Student: The target is a DUF3846 domain-containing protein from Brevibacterium: MNHTALRIDTDGTHRAVTIGSDDCLPRELGCDYIDCVVFTLTATAESIDVWVDDEGAFNQEANVLGTIALKEVCGTSATEYFAYQHVLYGPLLITGSGEELSSISEAAARAIASKLETYLNANL

The starting antibody Fv is: VH: EVQLQQSGAELVRAGSSVKMSCKASGYDSSLYKMNWVKQRPGQGLEWIGYIQSLISNVKYNEKFKGKTTLTVDKSSSTAYMQLRSLTSEDSAVYFCARNPRDYAGRILPYWGQGTTLTVSS VL: DIQMTQTTSSLSASLGDRVTISCRASQDIGRYLNWYQQKPDGTVSLLIYYASVLQSGVPSRFSGSGSGTDYSLTISNLEQEDIATYFCQQTRRSPLTFGGGTKLEIK

In silico complex, binder last:
């Protein structure tokens, strides 16, 4: 079954990607081992899975803009997480959150992408 | 909350193989990393590796590569560890331990009760 | 591999004491350091993660501190139930590695 994910690169660019049964999360992230962080959107209370390179802190660039966008969109759940961890590393792959792999909602993808565009356009 | 139930103690002959299980209960059981840890008397804890249930990807501690095979049955929420070519060095308690569903995969709040393996000559 | 060293293998203390258990990493682990408790019956529990964050349900008499290569677990007001072996674990990079453990006994 195919799922839609939002990919965020370390330069803040983003795109929708399709994750199928033949496409797996490690291939899309370009790593062998993955990890997942779960956040809850403030506006809708829906949860999202943020997939990352499990060893990204050692060998990937910080994803500063993705981190900021997630802090803005997810509020308390993201702010508490980033109080210790500071930042996510490498490309981010964002899906829905559930018992199984699921698509990111259009609303969640739009909220995150809009926040990224705000920061890209503000020339931080 | 996730609870991990491991299979019972094993007494096996040197040179044989053994397969032990770790069954998870609670929700969120399809998206996890199941870690395995060895504890010999007086030697502390050694990380064997993990299997990621979603993609069945296995990361081994190099020391245990070739000795162990990690598998998962997603439909029963059960992870398995097989040890092959058993010797007395394999006599230990083996734990399964897993992360919560979220990125705290760097923490192991859920531990099984351990499976004692005794390898006889 | 990152080696984790707990130089004190066993420790005796009295009820109500303040006890500190040390753990050293062979290289900077960026606070990716957990503390586990193993009771005499073999049961293992997470106490502290990310060097200083208490796991849910853990009594506030447990605390963790440190950065870089040097970390410690402190138990204030030692209680009978704190008889256990304490392990640190780094999670900075694979293979995940544990300290040798510090066995705590009550006098």
């Amino acid at each position: 079954m195919n799922h839609t994910a939002l990919r965020i690169d370390t330069d803040g660019t983003h795109r929708a990607v399709t994750i199928g049964s033949d496409d797996c999360l490690p291939r899309e992230l370009g790593c062998d081992y993955i990890d997942c962080v779960v956040f809850t959107l403030t506006a809708t209370a829906e949860s999202i899975d943020v997939w990352v390179d499990d060893e990204g802190a050692f060998n990937q660039e910080a994803n500063v803009l993705g981190t900021i966008a997630l802090k803005e969109v997810c509020g308390t759940s993201a702010t508490e997480y980033f109080a210790y961890q500071h930042v996510l590393y490498g490309p981010l792959l964002i899906t829905g959150s559930g018992e199984e792999l699921s698509s990111i909602s259009e609303a969640a993808a739009r909220a995150i992408a809009s926040k990224l565009e705000t920061y890209l356009n503000a020339n931080l | 909350e996730v609870q991990l139930q491991q299979s019972g103690a094993e007494l096996v002959r040197a040179g044989s193989s053994v397969k032990m299980s770790c069954k998870a209960s609670g929700y969120d059981s399809s998206l996890y990393k199941m870690n395995w840890v060895k504890q010999r008397p007086g030697q502390g804890l050694e990380w064997i590796g993990y299997i990621q249930s979603l993609i069945s990807n296995v990361k081994y501690n190099e020391k245990f590569k070739g000795k162990t095979t990690l598998t998962v049955d997603k439909s029963s929420s059960t992870a398995y560890m097989q040890l092959r070519s058993l010797t007395s060095e394999d006599s230990a308690v083996y734990f399964c331990a897993r992360n919560p569903r979220d990125y705290a995969g760097r923490i192991l709040p859920y531990w099984g009760q351990g499976t004692t393996l005794t390898v006889s000559s | 591999d990152i080696q984790m060293t707990q130089t004190t293998s066993s420790l005796s203390a009295s009820l109500g004491d303040r006890v500190t258990i040390s753990c050293r990493a062979s290289q900077d682990i960026g606070r990716y350091l957990n503390w586990y408790q193993q009771k005499p019956d073999g049961t293992v529990s997470l106490l502290i993660y990310y060097a200083s964050v208490l796991q849910s349900g853990v009594p506030s008499r447990f605390s963790g501190s440190g950065s870089g290569t040097d970390y410690s677990l402190t138990i204030s007001n030692l209680e009978q139930e704190d008889i256990a072996t304490y392990f640190c674990q780094q999670t900075r990079r694979s293979p995940l590695t544990f300290g040798g453990g510090t066995k705590l006994e009550i006098k």

What is the site like?

Tutor: It mixes acidic residues, including target D35, D49, D54 and E55, with hydrophobic patches at I34 and W51 on strands and F58 and Y84 on helices. Numbering is sequential along each chain. All structures and binding changes here are computed predictions, not measurements.

Student: Each step mutates the best design so far, the reference. Rate I to F at VH position 55 with V to A at VL position 53: helps, hurts or neutral?

Tutor: Hurts predicted binding badly. VH I55, in CDR-H2, rests against target P26 and I34, while VL V53 has no stable partner. The ring may be too bulky, but the variant cannot be placed reliably.

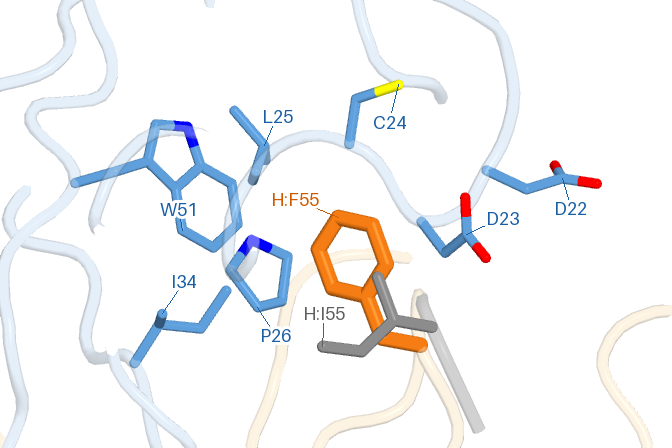
I to F at VH position 55 near target P26 and I34, with the old side chain gray, the new orange and the target blue. The close-ups each come from a single predicted structure, whose polar contacts are dashed; some don't hold up in repeat predictions, and the text doesn't count them.

Student: What would you expect from Y to P at VH position 103, Y to F at VL position 32 and V to S at VL position 53?

Tutor: Probably much weaker binding. VH Y103 only grazes target C36, but proline could distort CDR-H3. VL F32 lacks the hydroxyl for hydrogen bonding to target Q85. With no dependable pose, the cause stays open.

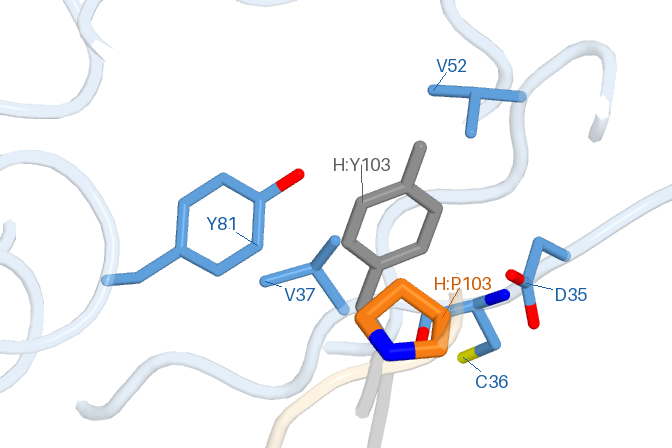
Y to P at VH position 103, near target C36 and Y81.

Student: Do R to L at VH position 101 and Y to W at VL position 50 improve binding?

Tutor: No, a large predicted regression, with an uncertain pose. Leucine cannot reproduce VH R101's salt bridge to target D49 or hydrogen bonds to S97 and G98. Tryptophan may also fit poorly where VL Y50 meets target Y84.

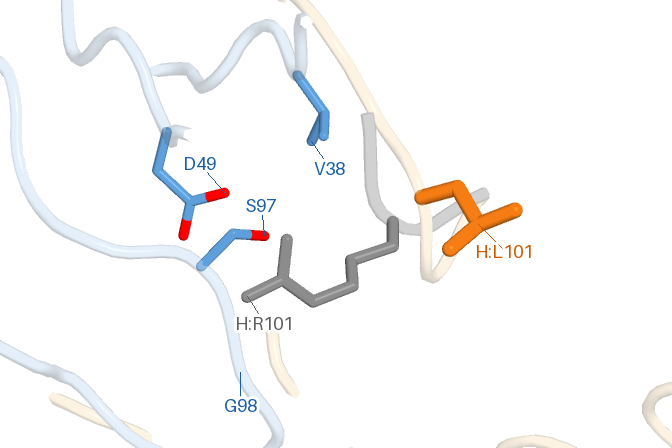
R to L at VH position 101, laid onto the earlier pose near target D49, S97 and G98.

Student: Tell me what Q to M at VH position 52 and Y to N at VH position 103 do to affinity.

Tutor: They leave predicted affinity about unchanged. Methionine keeps the contact with target I34 and adds W51, while asparagine touches the target only lightly, as tyrosine does. VH S30 loses its hydrogen bond to target E99, perhaps offsetting the gains.

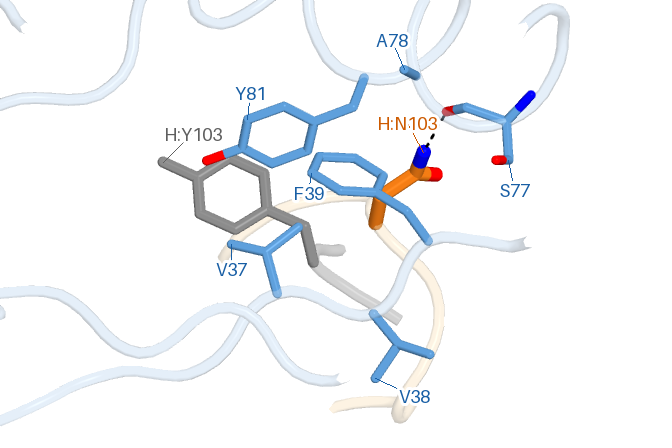
Y to N at VH position 103 near target V38 and Y81, with the old binder laid onto the new pose.

Student: Can K to V at VH position 59, Y to T at VL position 50 and R to W at VL position 92 out-bind the reference?

Tutor: No, the prediction falls far short, without a trustworthy pose. Valine cannot keep VH K59's salt bridge to target E55, threonine offers target Y84 no ring, and tryptophan changes the shape facing target F58. Any could be responsible.

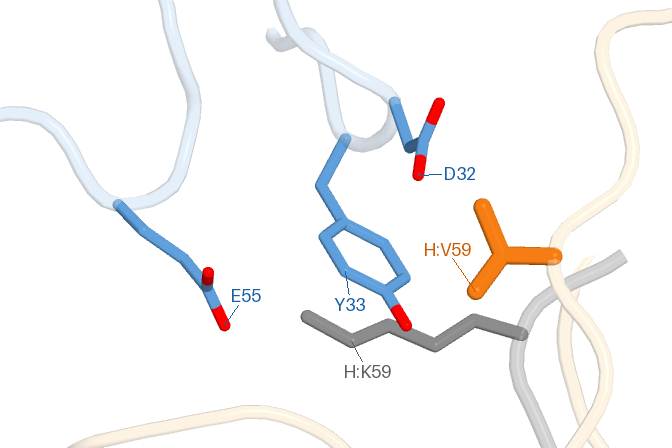
K to V at VH position 59, near target Y33 and E55.

Student: I need to at least match the reference. Do L to Y at VH position 54, K to H at VH position 59 and R to W at VL position 93 clear that bar?

Tutor: No, predicted binding is far weaker and the placement unreliable. Rings replace side chains lying against target W51, Y33 and F58, respectively. Two positive charges also go, plausibly a cost on this acidic surface.

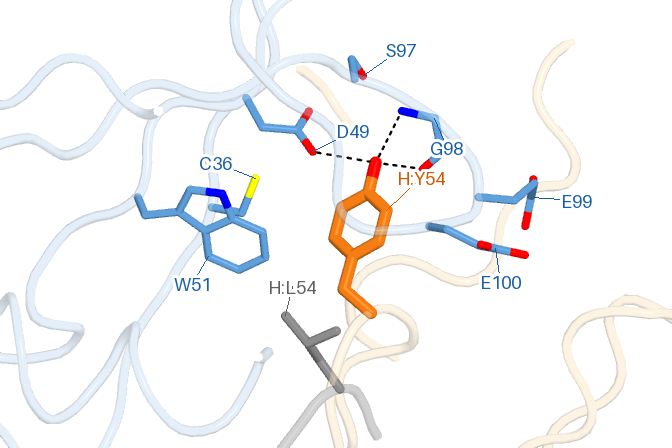
L to Y at VH position 54, near target W51 and E100.

Student: Rate R to K at VH position 101 with Y to F at VH position 103.

Tutor: Neutral, as predicted. Lysine gives up arginine's salt bridge and hydrogen bonds, while phenylalanine settles against target Y81. The new packing may compensate, and arginine's network appears replaceable.

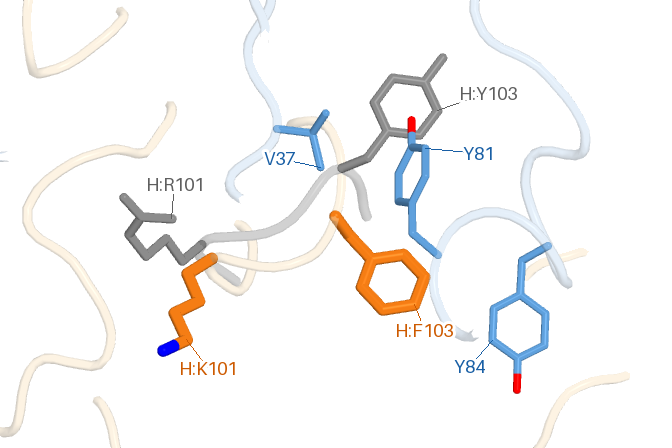
R to K at VH position 101 and Y to F at 103 near target Y81 and Y84, with the old binder laid onto the new pose.

Student: What should S to T at VH position 30 and G to D at VH position 105 do?

Tutor: Probably weaken binding. Threonine, in CDR-H1, loses serine's hydrogen bond to the target E99 backbone. Aspartate bonds to target Q85, but puts negative charge where glycine brushes target D35, which may be unfavorable.

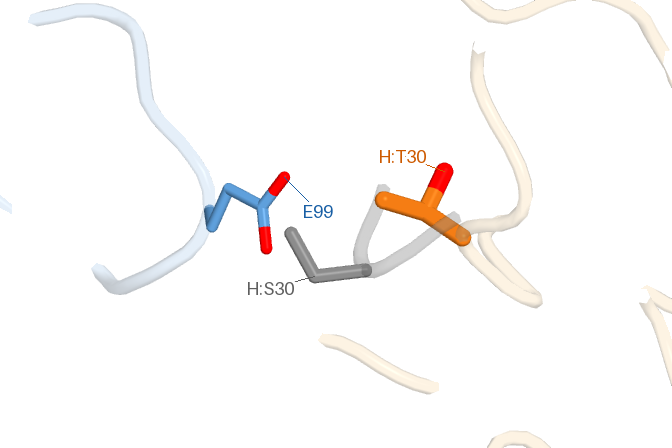
S to T at VH position 30 near target E99, with the old binder laid onto the new pose.

Student: Are S to I at VH position 30 and S to K at VL position 94 an improvement?

Tutor: No, a predicted regression. Isoleucine trades the hydrogen bond for packing on target W51, E99 and E100, and lysine pairs with target D54. However, VH K33 and R101 each lose a hydrogen bond to the target backbone, possibly outweighing that.

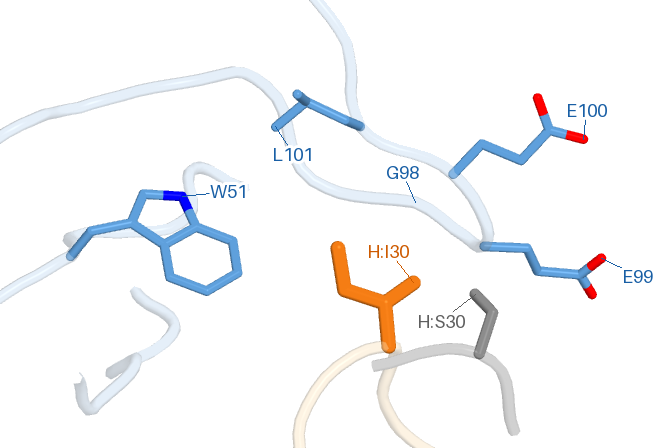
S to I at VH position 30, near target W51, E99 and E100.

Student: What do Y to F at VL position 50 and R to Y at VL position 92 do to affinity?

Tutor: They raise predicted affinity, giving a new reference. Phenylalanine still lies against target Y84, without the hydrogen bond. Tyrosine takes over arginine's contact with target F58, and VH K59 gains a salt bridge to target D54. Ring against ring may suit both patches.

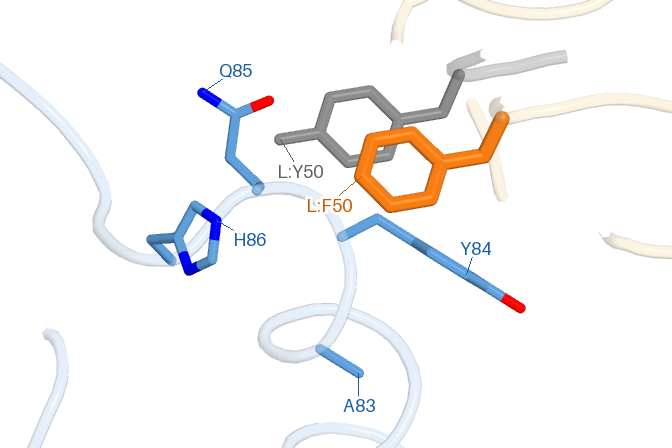
Y to F at VL position 50, near target Y84 and Q85.

Student: Can S to T at VH position 30 with N to Q at VH position 57 out-bind that reference?

Tutor: Yes, in the prediction, and both carry forward. Threonine swaps hydrogen bonding for packing on target E99. The longer glutamine bonds to the backbone of target I34 instead of D32 and leans on Y33. VH K74 gains a salt bridge to target E100, though VH K33 and Y50 lose their bonds to target D54. Threonine also appears in a weaker variant, so context seems to matter.

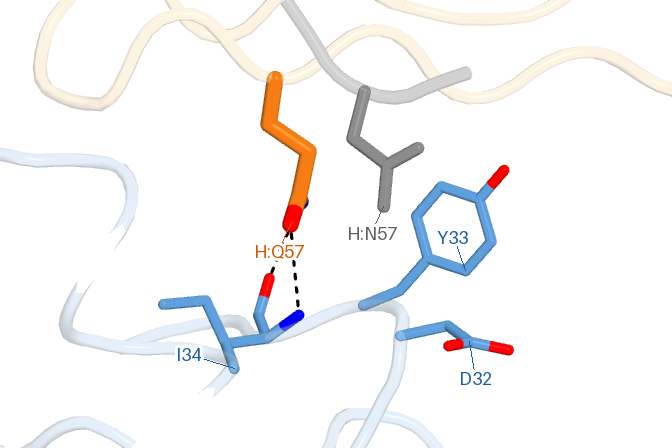
N to Q at VH position 57, near target D32, Y33 and I34.

Student: Do K to N at VH position 33, L to F at VH position 54 and Y to K at VL position 32 at least match the reference?

Tutor: No, predicted binding falls short. Phenylalanine extends leucine's contacts from target W51 and E100 to E99 and L101, and VL K32 hydrogen bonds to target Q85. But asparagine drops the salt bridge to target D35, a plausible cost.

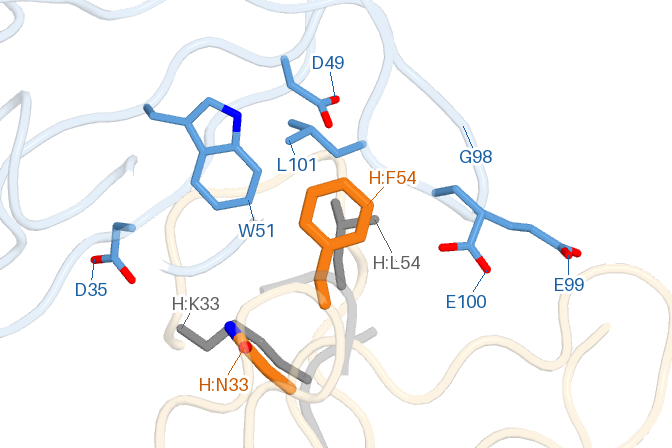
L to F at VH position 54 and K to N at 33, near target W51 and D35.

Student: Rate Y to F at VH position 32, Y to L at VL position 32 and V to N at VL position 53.

Tutor: Helps predicted binding, so all three join the reference. VH F32 turns a glancing contact with target C36 into packing. VL L32 gives up the contact with target Q85, while VL N53 hydrogen bonds to target Y84, which valine only rests against. VH Y103 also gains packing on target E80. The credit cannot be divided.

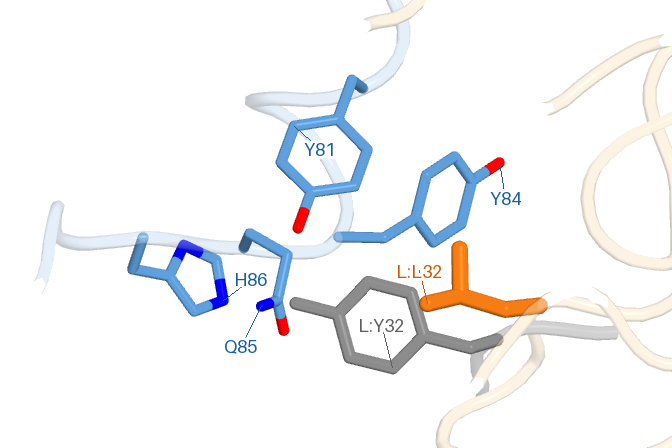
Y to L at VL position 32, near target Y84 and Q85.

Student: What would you expect from R to I at VH position 101, R to K at VH position 106 and Y to F at VL position 92?

Tutor: Probably much weaker binding. The pose shifts, and isoleucine sits on target E80 and Y84, abandoning the D49 salt bridge. VH K106 pairs with target D54 and VL F92 stays on target F58, but VL F50 leaves target Y84. The new contacts apparently fail to compensate.

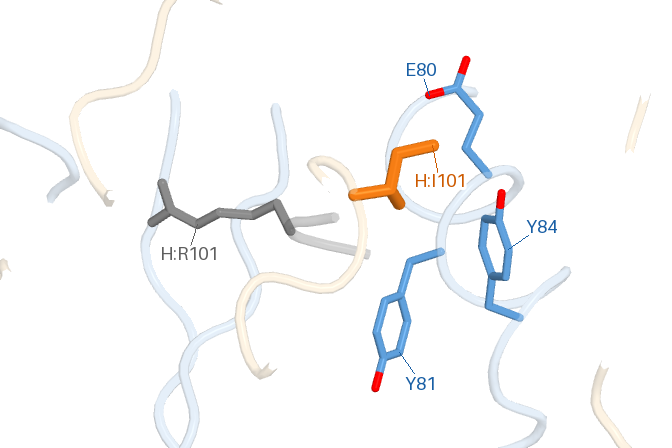
R to I at VH position 101 near target E80 and Y84, with the old binder laid onto the new pose.

Student: Do Q to N at VH position 52 and A to P at VH position 104 improve binding?

Tutor: No, a large predicted regression. Asparagine, like glutamine, only skims target W51, and proline keeps alanine's contact with target Y81. VH Y103 leaves target E80, but the contacts hardly explain such a drop.

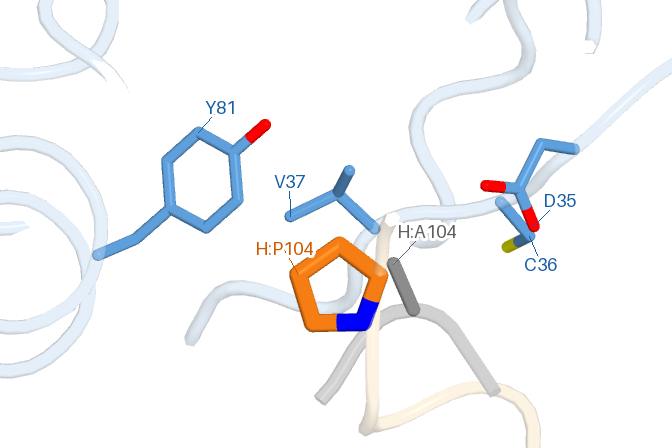
A to P at VH position 104, near target V37 and Y81.

Student: What do K to N at VH position 33 and L to F at VH position 54 alone do to affinity?

Tutor: They lower predicted affinity sharply. Phenylalanine again spreads over target W51 and its neighbors, while asparagine loses target D35. VH R106 picks up D35, but VH K74 loses target E100. Wider packing seems unable to repay the losses.

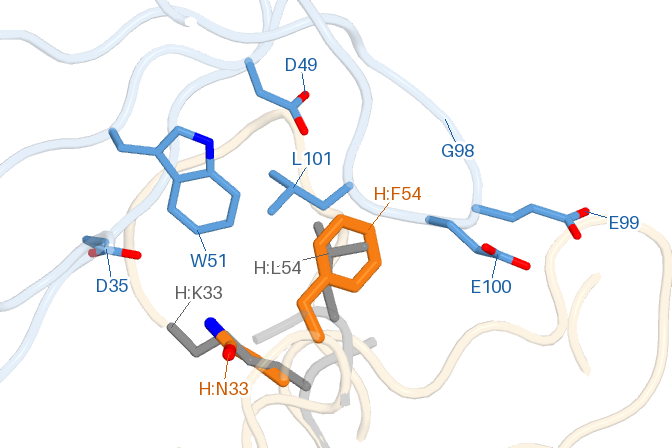
L to F at VH position 54 and K to N at 33, near target D35, W51 and E100.

Student: Which design is best overall?

Tutor: The one with VH T30, F32 and Q57 and VL L32, F50, N53 and Y92. It has a confidently modelled interface and far better predicted binding than the start: VH: EVQLQQSGAELVRAGSSVKMSCKASGYDSTLFKMNWVKQRPGQGLEWIGYIQSLISQVKYNEKFKGKTTLTVDKSSSTAYMQLRSLTSEDSAVYFCARNPRDYAGRILPYWGQGTTLTVSS VL: DIQMTQTTSSLSASLGDRVTISCRASQDIGRLLNWYQQKPDGTVSLLIYFASNLQSGVPSRFSGSGSGTDYSLTISNLEQEDIATYFCQQTYRSPLTFGGGTKLEIK

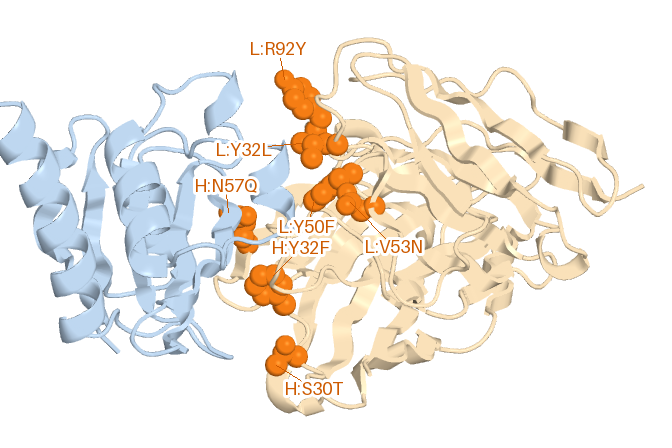
The final complex, with the target pale blue, the binder pale orange and the changed side chains as orange spheres.

Student: What does this target want from a binder?

Tutor: The predictions favor positive side chains facing its acids: VH K33 at target D35, VH K59 at D54, VH K74 at E100, VL R93 at E55 and arginine or perhaps lysine at VH position 101, near D49. They favor aliphatic VH L54 and I55 against target W51, and rings at VH position 32 and VL positions 50 and 92 against target C36, Y84 and F58. Amides suit VH position 57 and VL position 53, bonding to target I34 and Y84.

They disfavor variants that remove the charge at VH position 33, 59 or 101, put rings at VH position 54 or 55, or add proline to CDR-H3. Every mutation comes with others, so these are inferences from combinations.